# Side-chain substitutions in an antibody Fv against an Arthrobacter acyl-CoA thioesterase

Our target is an acyl-CoA thioesterase from Arthrobacter: MTSPTADLQLDSVADRLRHRYQFDESSKNLGIEFVEASEGRVVMSLAVQDTMLNGHRILHGGYLFTLGDTCFAFVCESVGHPSVSRQAEITYIAPGAANSTLIATGVERTRFGRNNIVDVTIHDETGTHLAEMRVFGVITSGK

Our starting binder is this antibody Fv: VH: QVQLVQSGAEVKKPGASVKVSCKASGYTDPFYAIHWVRQAPGQGLEWMGYINMQGFGTKYNEKFRGKATMTSDTSASTAYMELSSLRSDDTAVYYCARFFSDERAFPYWGQGTTVTVSS VL: DIVMTQSPSTLSASVGDRVTITCKASQDILGFLAWYQQKPGKAPKLLISDADSLESGVPSRFSGSGSGTEFTLTISSLQPDDFATYFCQQVIDPHRTFGQGTKLEIK

Folding the sequences together gives this model.
Amino acid sequence: MTSPTADLQLDSVADRLRHRYQFDESSKNLGIEFVEASEGRVVMSLAVQDTMLNGHRILHGGYLFTLGDTCFAFVCESVGHPSVSRQAEITYIAPGAANSTLIATGVERTRFGRNNIVDVTIHDETGTHLAEMRVFGVITSGK
Amino acid sequence: QVQLVQSGAEVKKPGASVKVSCKASGYTDPFYAIHWVRQAPGQGLEWMGYINMQGFGTKYNEKFRGKATMTSDTSASTAYMELSSLRSDDTAVYYCARFFSDERAFPYWGQGTTVTVSS
Amino acid sequence: DIVMTQSPSTLSASVGDRVTITCKASQDILGFLAWYQQKPGKAPKLLISDADSLESGVPSRFSGSGSGTEFTLTISSLQPDDFATYFCQQVIDPHRTFGQGTKLEIK
């Protein structure tokens, strides 16, 4: 009997995205981790490192944006429509802290023509709401 | 409405261990942690640590490292805290607490579990 | 961990008095501070979040102020029900540390 992971390797959205993630050197280099996925929904995380803090020991907001944009890309992959972001809006709700883990949940809101909209929410591991993000994407292939 | 219900009071001898439970109900927020707070008789509130109920780990106040072990049963929405090698100065009320994602403080507290360590 | 320091440790006052409790943080916590009231034998009750936002059901005689590293809780006209211990807490860091407490005694 093969392992449960072997049984799931090509049949689920999560398995396909986890395999795709293994070749995503930019996300791995940034420390962004794949957590889970289903069609149109992806969860990713980022453990805050000291090198990501500003002089006040608060997470640089750019890491929240980068985590959210990465999550957007995987949401697009989860529905079979690789995309590039054209525009994004982010609201920074609370600062990220040292010694925390950021958790991004992305959900496809709509698709129209070659365009899509994905909403990403970012919390820390205690449940504190850190950011809200909306990404407007353009589908690049697989029309 | 969120409720945190803790296990009942415990009387223990020095050297024993005790496991306190905290059952959460009424929540809809998928991202939460259960925090543990100690209050010794006549003393202030002491943050002990937290456990993430979705498996993103635990963090401990250094003072309680090795004394407290936090675990969870996510399917039962229950957090546990075990205190080992009990001493008389572990006598305290132990609270669990949490918040929803739109708050950062603790609006939700368990009723407290009194642990008494006596010879 | 961020250390929270309250003053005074004990405060005696009469009904009708204006009282002020101070809380200092060991580093900048912006406005991410909470205040709690605790009566004997009871769990703490959240009074104020985000330094100055009154929780639902808390009397308007309570107010909070401050930012950065220094914060205050004020009770504008002390009532008999306000006899309690008060705690501040920083809520910027996942390690939600508390001040040591201020016991408010009514003369």

The site is mostly loops. VH meets the target stretch from His123 to His129, along with the hydrophobic strand residues Val35 and Ile103. VL lies mainly against target Ile58 and the loop from Ala94 to Ser100. Numbering is sequential along each chain, and binder residues are labelled VH or VL.

Every structure and binding effect I describe is computed, with none measured in a laboratory. Each variant is made from, and compared with, the incumbent, the best design so far.

1. We begin with phenylalanine in place of VL Leu30, which rests on target Ile58, and leucine in place of VL Arg96, which hydrogen-bonds to target Thr128. The prediction classes this variant as strongly affinity-reducing. No reliable pose emerges, and the pair alone cannot tell us which substitution is responsible. Neither is kept.

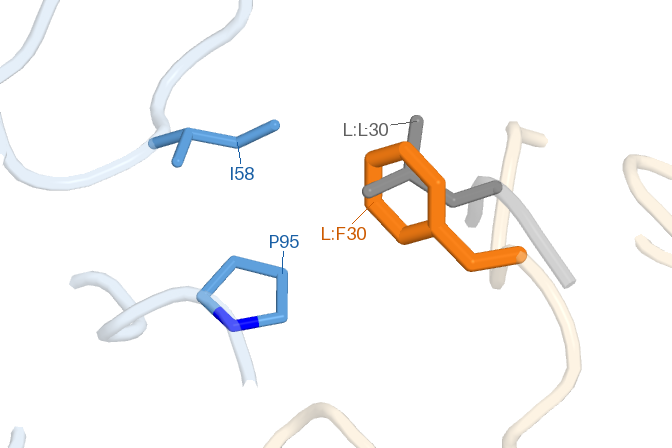
Phenylalanine in place of VL Leu30 near target Ile58 and Pro95, with the old side chain gray, the new one orange and the target's residues blue. Here and below, any dashes link polar atoms that lie close in one sampled model; only those that persist from model to model count as bonds in the text.

2. Now take lysine in place of VH Tyr50 and methionine in place of VH Phe56. The tyrosine hydrogen-bonds to target Glu125 and lies against it and Thr126, while the phenylalanine covers target Val35 and Ile103. This form is predicted to grip far less tightly, and is dropped. Its placement is uncertain, but flexible chains may be poor replacements for one or both flat rings.

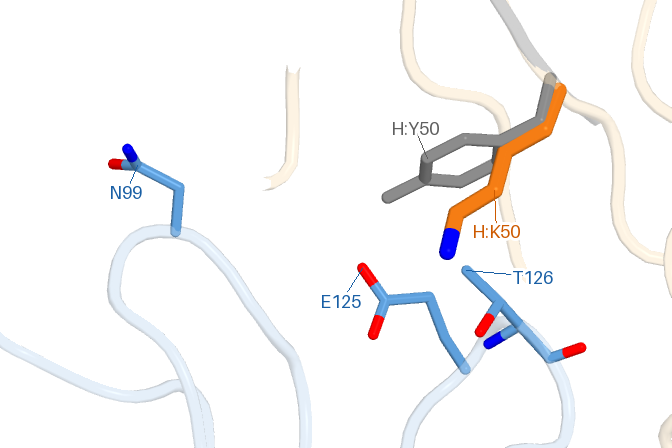
Lysine in place of VH Tyr50, overlaid on the incumbent's pose, with target Asn99, Glu125 and Thr126.

3. Here we have arginine in place of VH Asn52, which hydrogen-bonds to the backbone of target Glu125. Carrying it, the binder is expected to attach much less firmly, so the incumbent stands. There is no dependable structure to inspect, though I suspect arginine is too long for a position so near the target's backbone.

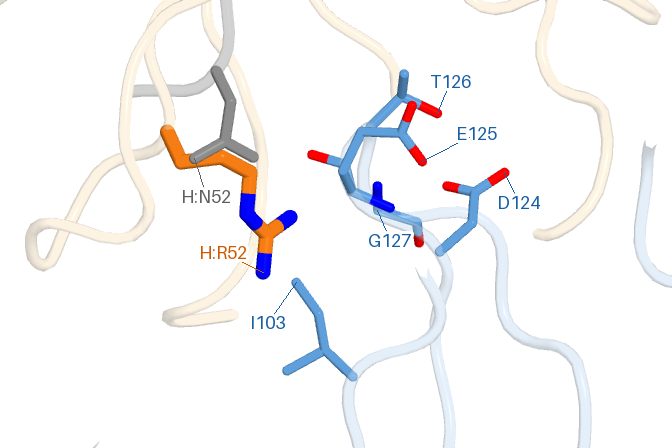
Arginine in place of VH Asn52, with target Ile103 and Asp124 through Gly127.

4. Consider serine in place of VH Asn52, the same partner of the target's Glu125 backbone. The computed guess is that binding stays about the same, and asparagine is retained. Serine only grazes Glu125. Elsewhere, VH Arg104 gains a hydrogen bond to the backbone of target Pro95, while those from VH Lys59 to target Asn99 and VL Arg96 to target Thr128 disappear. A small polar residue seems sufficient here.

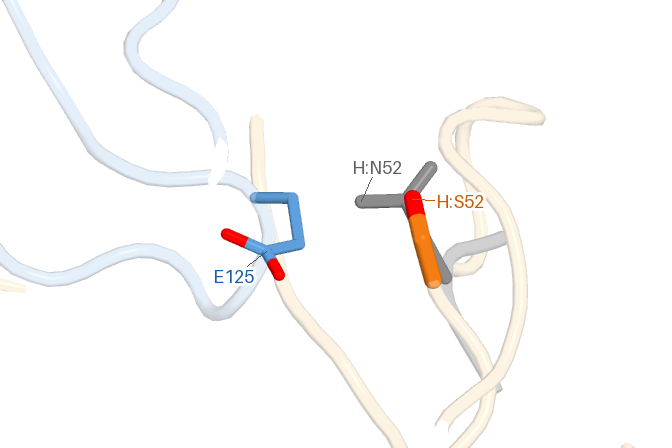
Serine in place of VH Asn52, beside target Glu125.

5. Next is leucine in place of VL Arg96 alone, changing the residue that hydrogen-bonds to target Thr128. Predicted affinity is greatly reduced, with no trustworthy pose, so arginine stays. This substitution could account for the first variant's result by itself. Yet the fourth variant loses the same bond without evident cost, so arginine probably offers something more, perhaps its charge or reach.

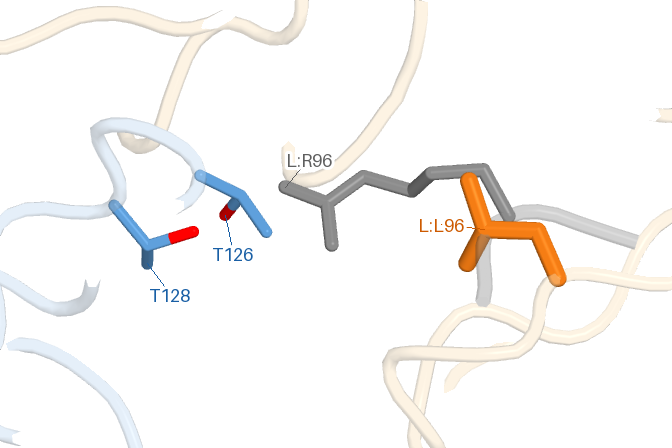
Leucine in place of VL Arg96, with target Thr126 and Thr128.

6. This variant has leucine in place of VH Ala33, which touches target Thr126, and phenylalanine in place of VH Asn52, which bonds to the target's Glu125 backbone. Its computed classification is strongly affinity-reducing, and we keep neither. The complex cannot be modelled with confidence. Both substitutions add bulk against the same loop, so crowding is plausible at either position.

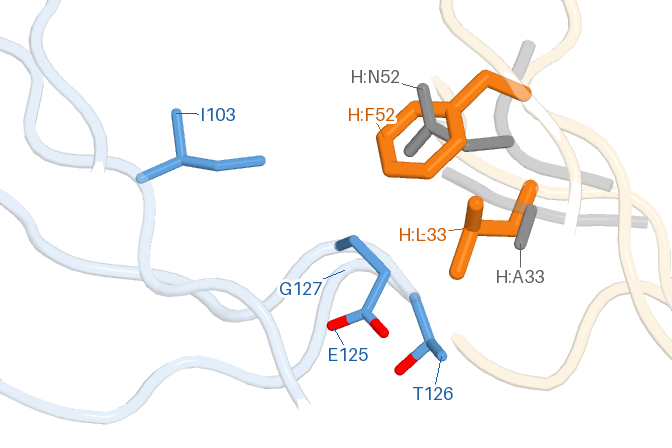
Phenylalanine in place of VH Asn52 and leucine in place of VH Ala33, overlaid on the incumbent's pose, with target Ile103 and Glu125 through Gly127.

7. We return to the partner of target Thr128, with threonine in place of VL Arg96. The threonine form is predicted to grip less tightly and is set aside, although the loss is smaller than with leucine. Its pose is also unsettled. Polarity may help here, without making up for arginine's length and charge.

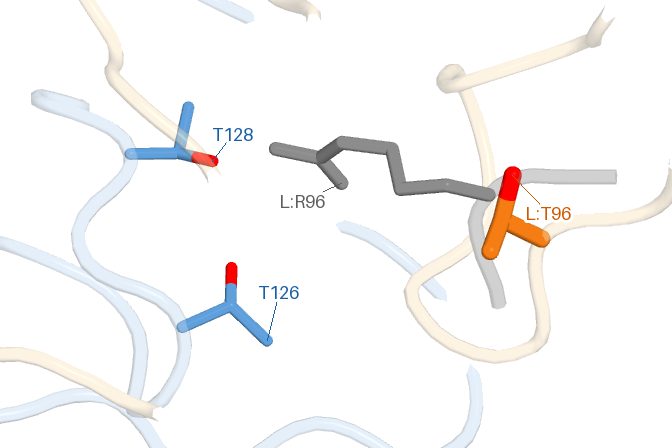
Threonine in place of VL Arg96, with target Thr126 and Thr128.

8. Now consider histidine in place of VH Phe31, which leans on target Ile103 and His123. With histidine, the binder is expected to attach less firmly, leaving the incumbent unchanged. I have no reliable contacts to show, but a more polar ring is probably a poorer partner for the hydrocarbon side chain of Ile103.

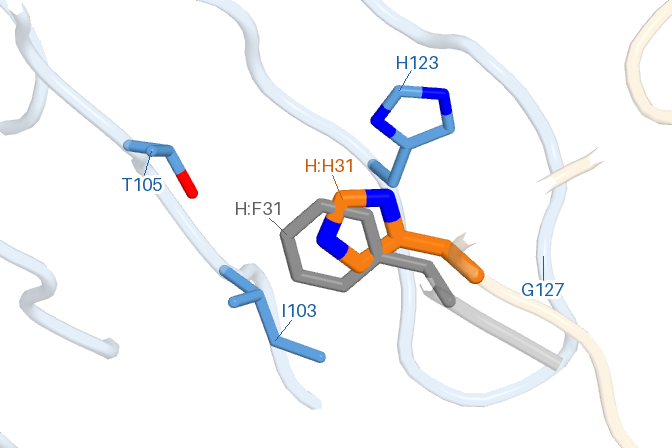
Histidine in place of VH Phe31, with target Ile103, Thr105, His123 and Gly127.

9. Take tyrosine in place of VH Phe99, whose ring lies along target Thr126, Gly127 and Thr128. My reading of the prediction is that this weakens binding, so it is not carried forward. The geometry is uncertain. Since tyrosine adds only a hydroxyl, there may be no room, or no bonding partner, at the ring's tip.

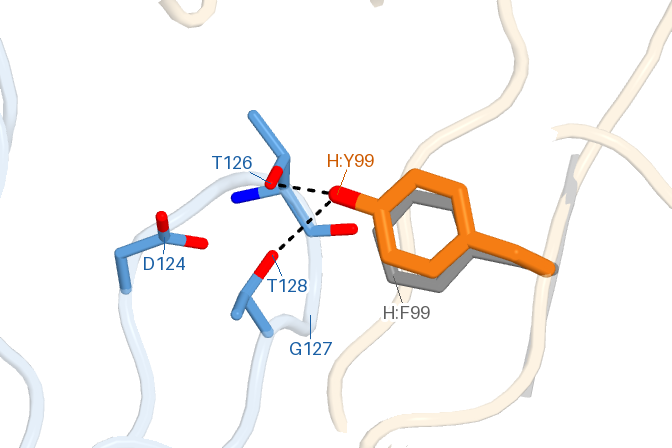
Tyrosine in place of VH Phe99, with target Asp124 and Thr126 through Thr128.

10. Here is aspartate in place of VH Arg104, which rests against target Thr128. Modelled affinity is sharply reduced, and the incumbent holds. No convincing pose results. The substitution shortens the side chain and reverses its charge, which may be unwelcome near a target stretch bearing Asp124 and Glu125.

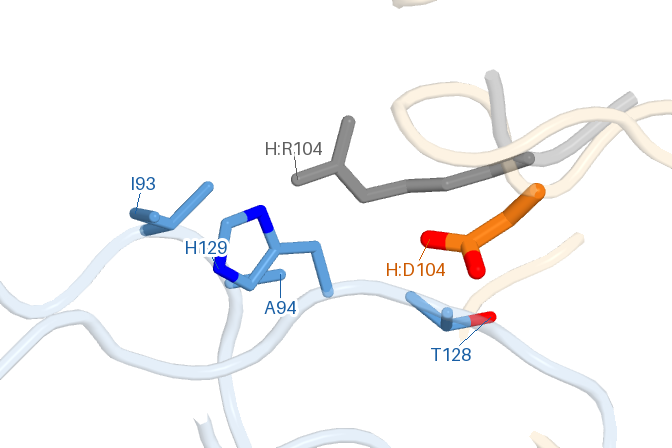
Aspartate in place of VH Arg104, overlaid on the incumbent's pose, with target Ile93, Ala94, Thr128 and His129.

11. Next comes alanine in place of VL Pro94, which contacts target Ala97, Ser100 and Thr126. The prediction classes it as strongly affinity-enhancing, and it becomes the incumbent. Alanine makes a backbone-to-backbone hydrogen bond with target Ala98 and nestles against Asn99 and Ser100. Proline lacks a backbone NH and restricts a loop's shape, so alanine probably lets the two backbones pair. Elsewhere, VH His35, Glu103 and Arg104 gain hydrogen bonds to target Thr126, Thr128 and Pro95 respectively, while VL Arg96 and VH Arg104 lose their contacts with Thr128.

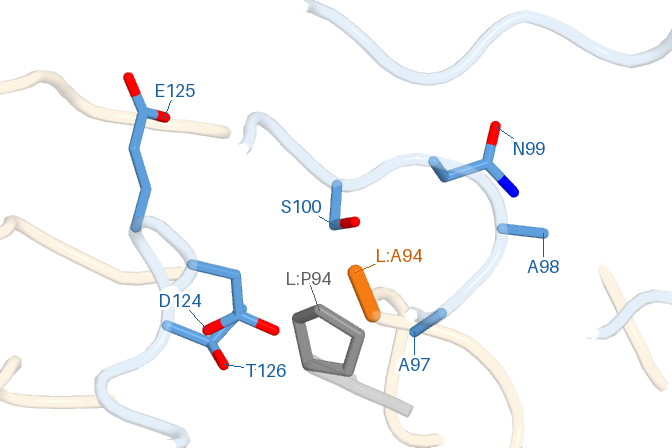
Alanine in place of VL Pro94, with target Ala97 through Ser100 and Asp124 through Thr126.

12. Now we have tyrosine in place of VL Ala94, which bonds to target Ala98 and touches Asn99 and Ser100. The tyrosine form is predicted to grip far less tightly, so alanine remains. No secure pose is available. Tyrosine also has a backbone NH, which suggests that its bulk keeps the loops apart.

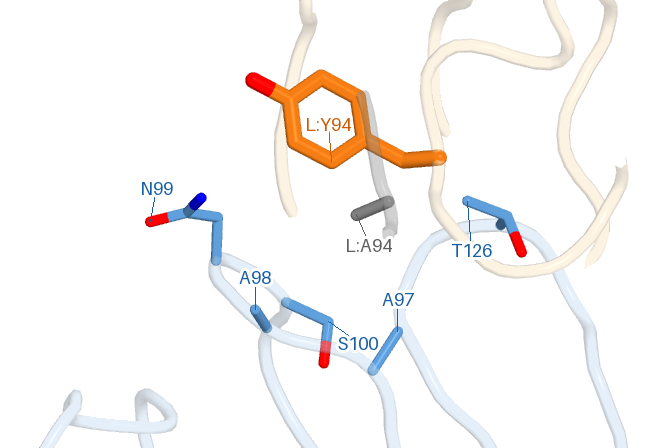
Tyrosine in place of VL Ala94, with target Ala97 through Ser100 and Thr126.

13. Consider isoleucine in place of VH Phe31, which contacts target Ile103 and His123, together with serine in place of VH Phe99, which covers target Thr126 through Thr128. Carrying both, the binder is expected to attach more firmly, and this becomes the incumbent. Isoleucine keeps the old contacts and adds target Glu125 and Gly127, while serine just brushes Thr126. VH Lys59 gains a salt bridge to target Glu125 and a hydrogen bond to Thr101, although VH His35 and Glu103 lose their hydrogen bonds. Removing the rings may let the target loop settle differently, but I cannot credit either substitution alone.

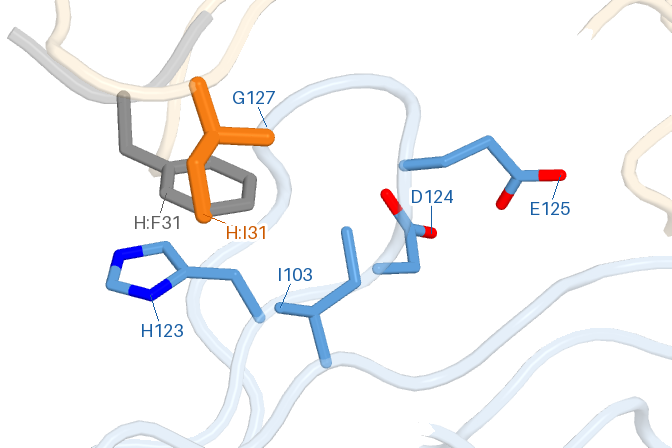
Isoleucine in place of VH Phe31, with target Ile103, His123, Asp124, Glu125 and Gly127.

14. Take leucine in place of VH Phe100, which skims target Gly127 and Thr128, and threonine in place of VH Ser101, whose backbone hydrogen-bonds to that of target His129. The computed guess is that binding is essentially unchanged, so the incumbent stays. Leucine makes only glancing contact with Thr128, and threonine preserves the backbone bond. These side chains apparently contribute little directly.

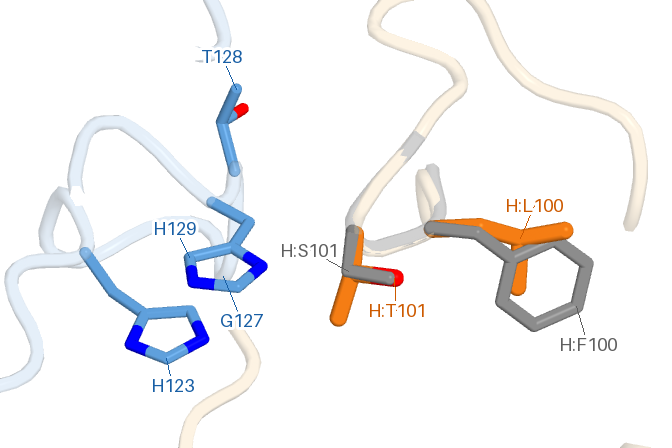
Threonine in place of VH Ser101 and leucine in place of VH Phe100, with target His123 and Gly127 through His129.

The best design overall is variant 13, which carries VL Ala94, VH Ile31 and VH Ser99 and is predicted to bind far better than the start: VH: QVQLVQSGAEVKKPGASVKVSCKASGYTDPIYAIHWVRQAPGQGLEWMGYINMQGFGTKYNEKFRGKATMTSDTSASTAYMELSSLRSDDTAVYYCARSFSDERAFPYWGQGTTVTVSS VL: DIVMTQSPSTLSASVGDRVTITCKASQDILGFLAWYQQKPGKAPKLLISDADSLESGVPSRFSGSGSGTEFTLTISSLQPDDFATYFCQQVIDAHRTFGQGTKLEIK

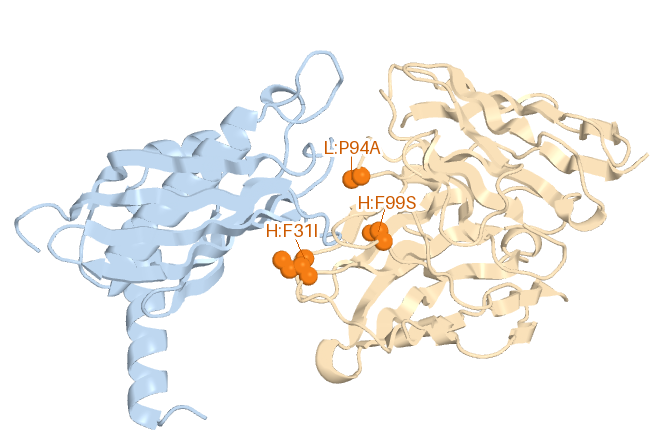
The whole final complex, with the target pale blue, the binder pale orange and the side chains that differ from the start as orange spheres.

So what does this target want? At its Ala98 loop, the predictions favor a small residue with a free backbone NH at VL position 94, where alanine far outranks proline and tyrosine. Around target Ile103, they favor hydrophobic cover, supplied by VH Phe56 and VH Ile31, the latter tested only alongside VH Ser99. Target Glu125 is held by VH Tyr50, Asn52 and Lys59, which offer an aromatic hydroxyl, a compact polar group and a positive charge. At target His129, either serine or threonine at VH position 101 supports backbone pairing.

The predictions also favor keeping VL Arg96 and VH Arg104. They argue against bulk at VH position 52, and possibly 33, against histidine at VH position 31 or tyrosine at 99, and against trading the rings of VH Tyr50 and Phe56 together for flexible chains.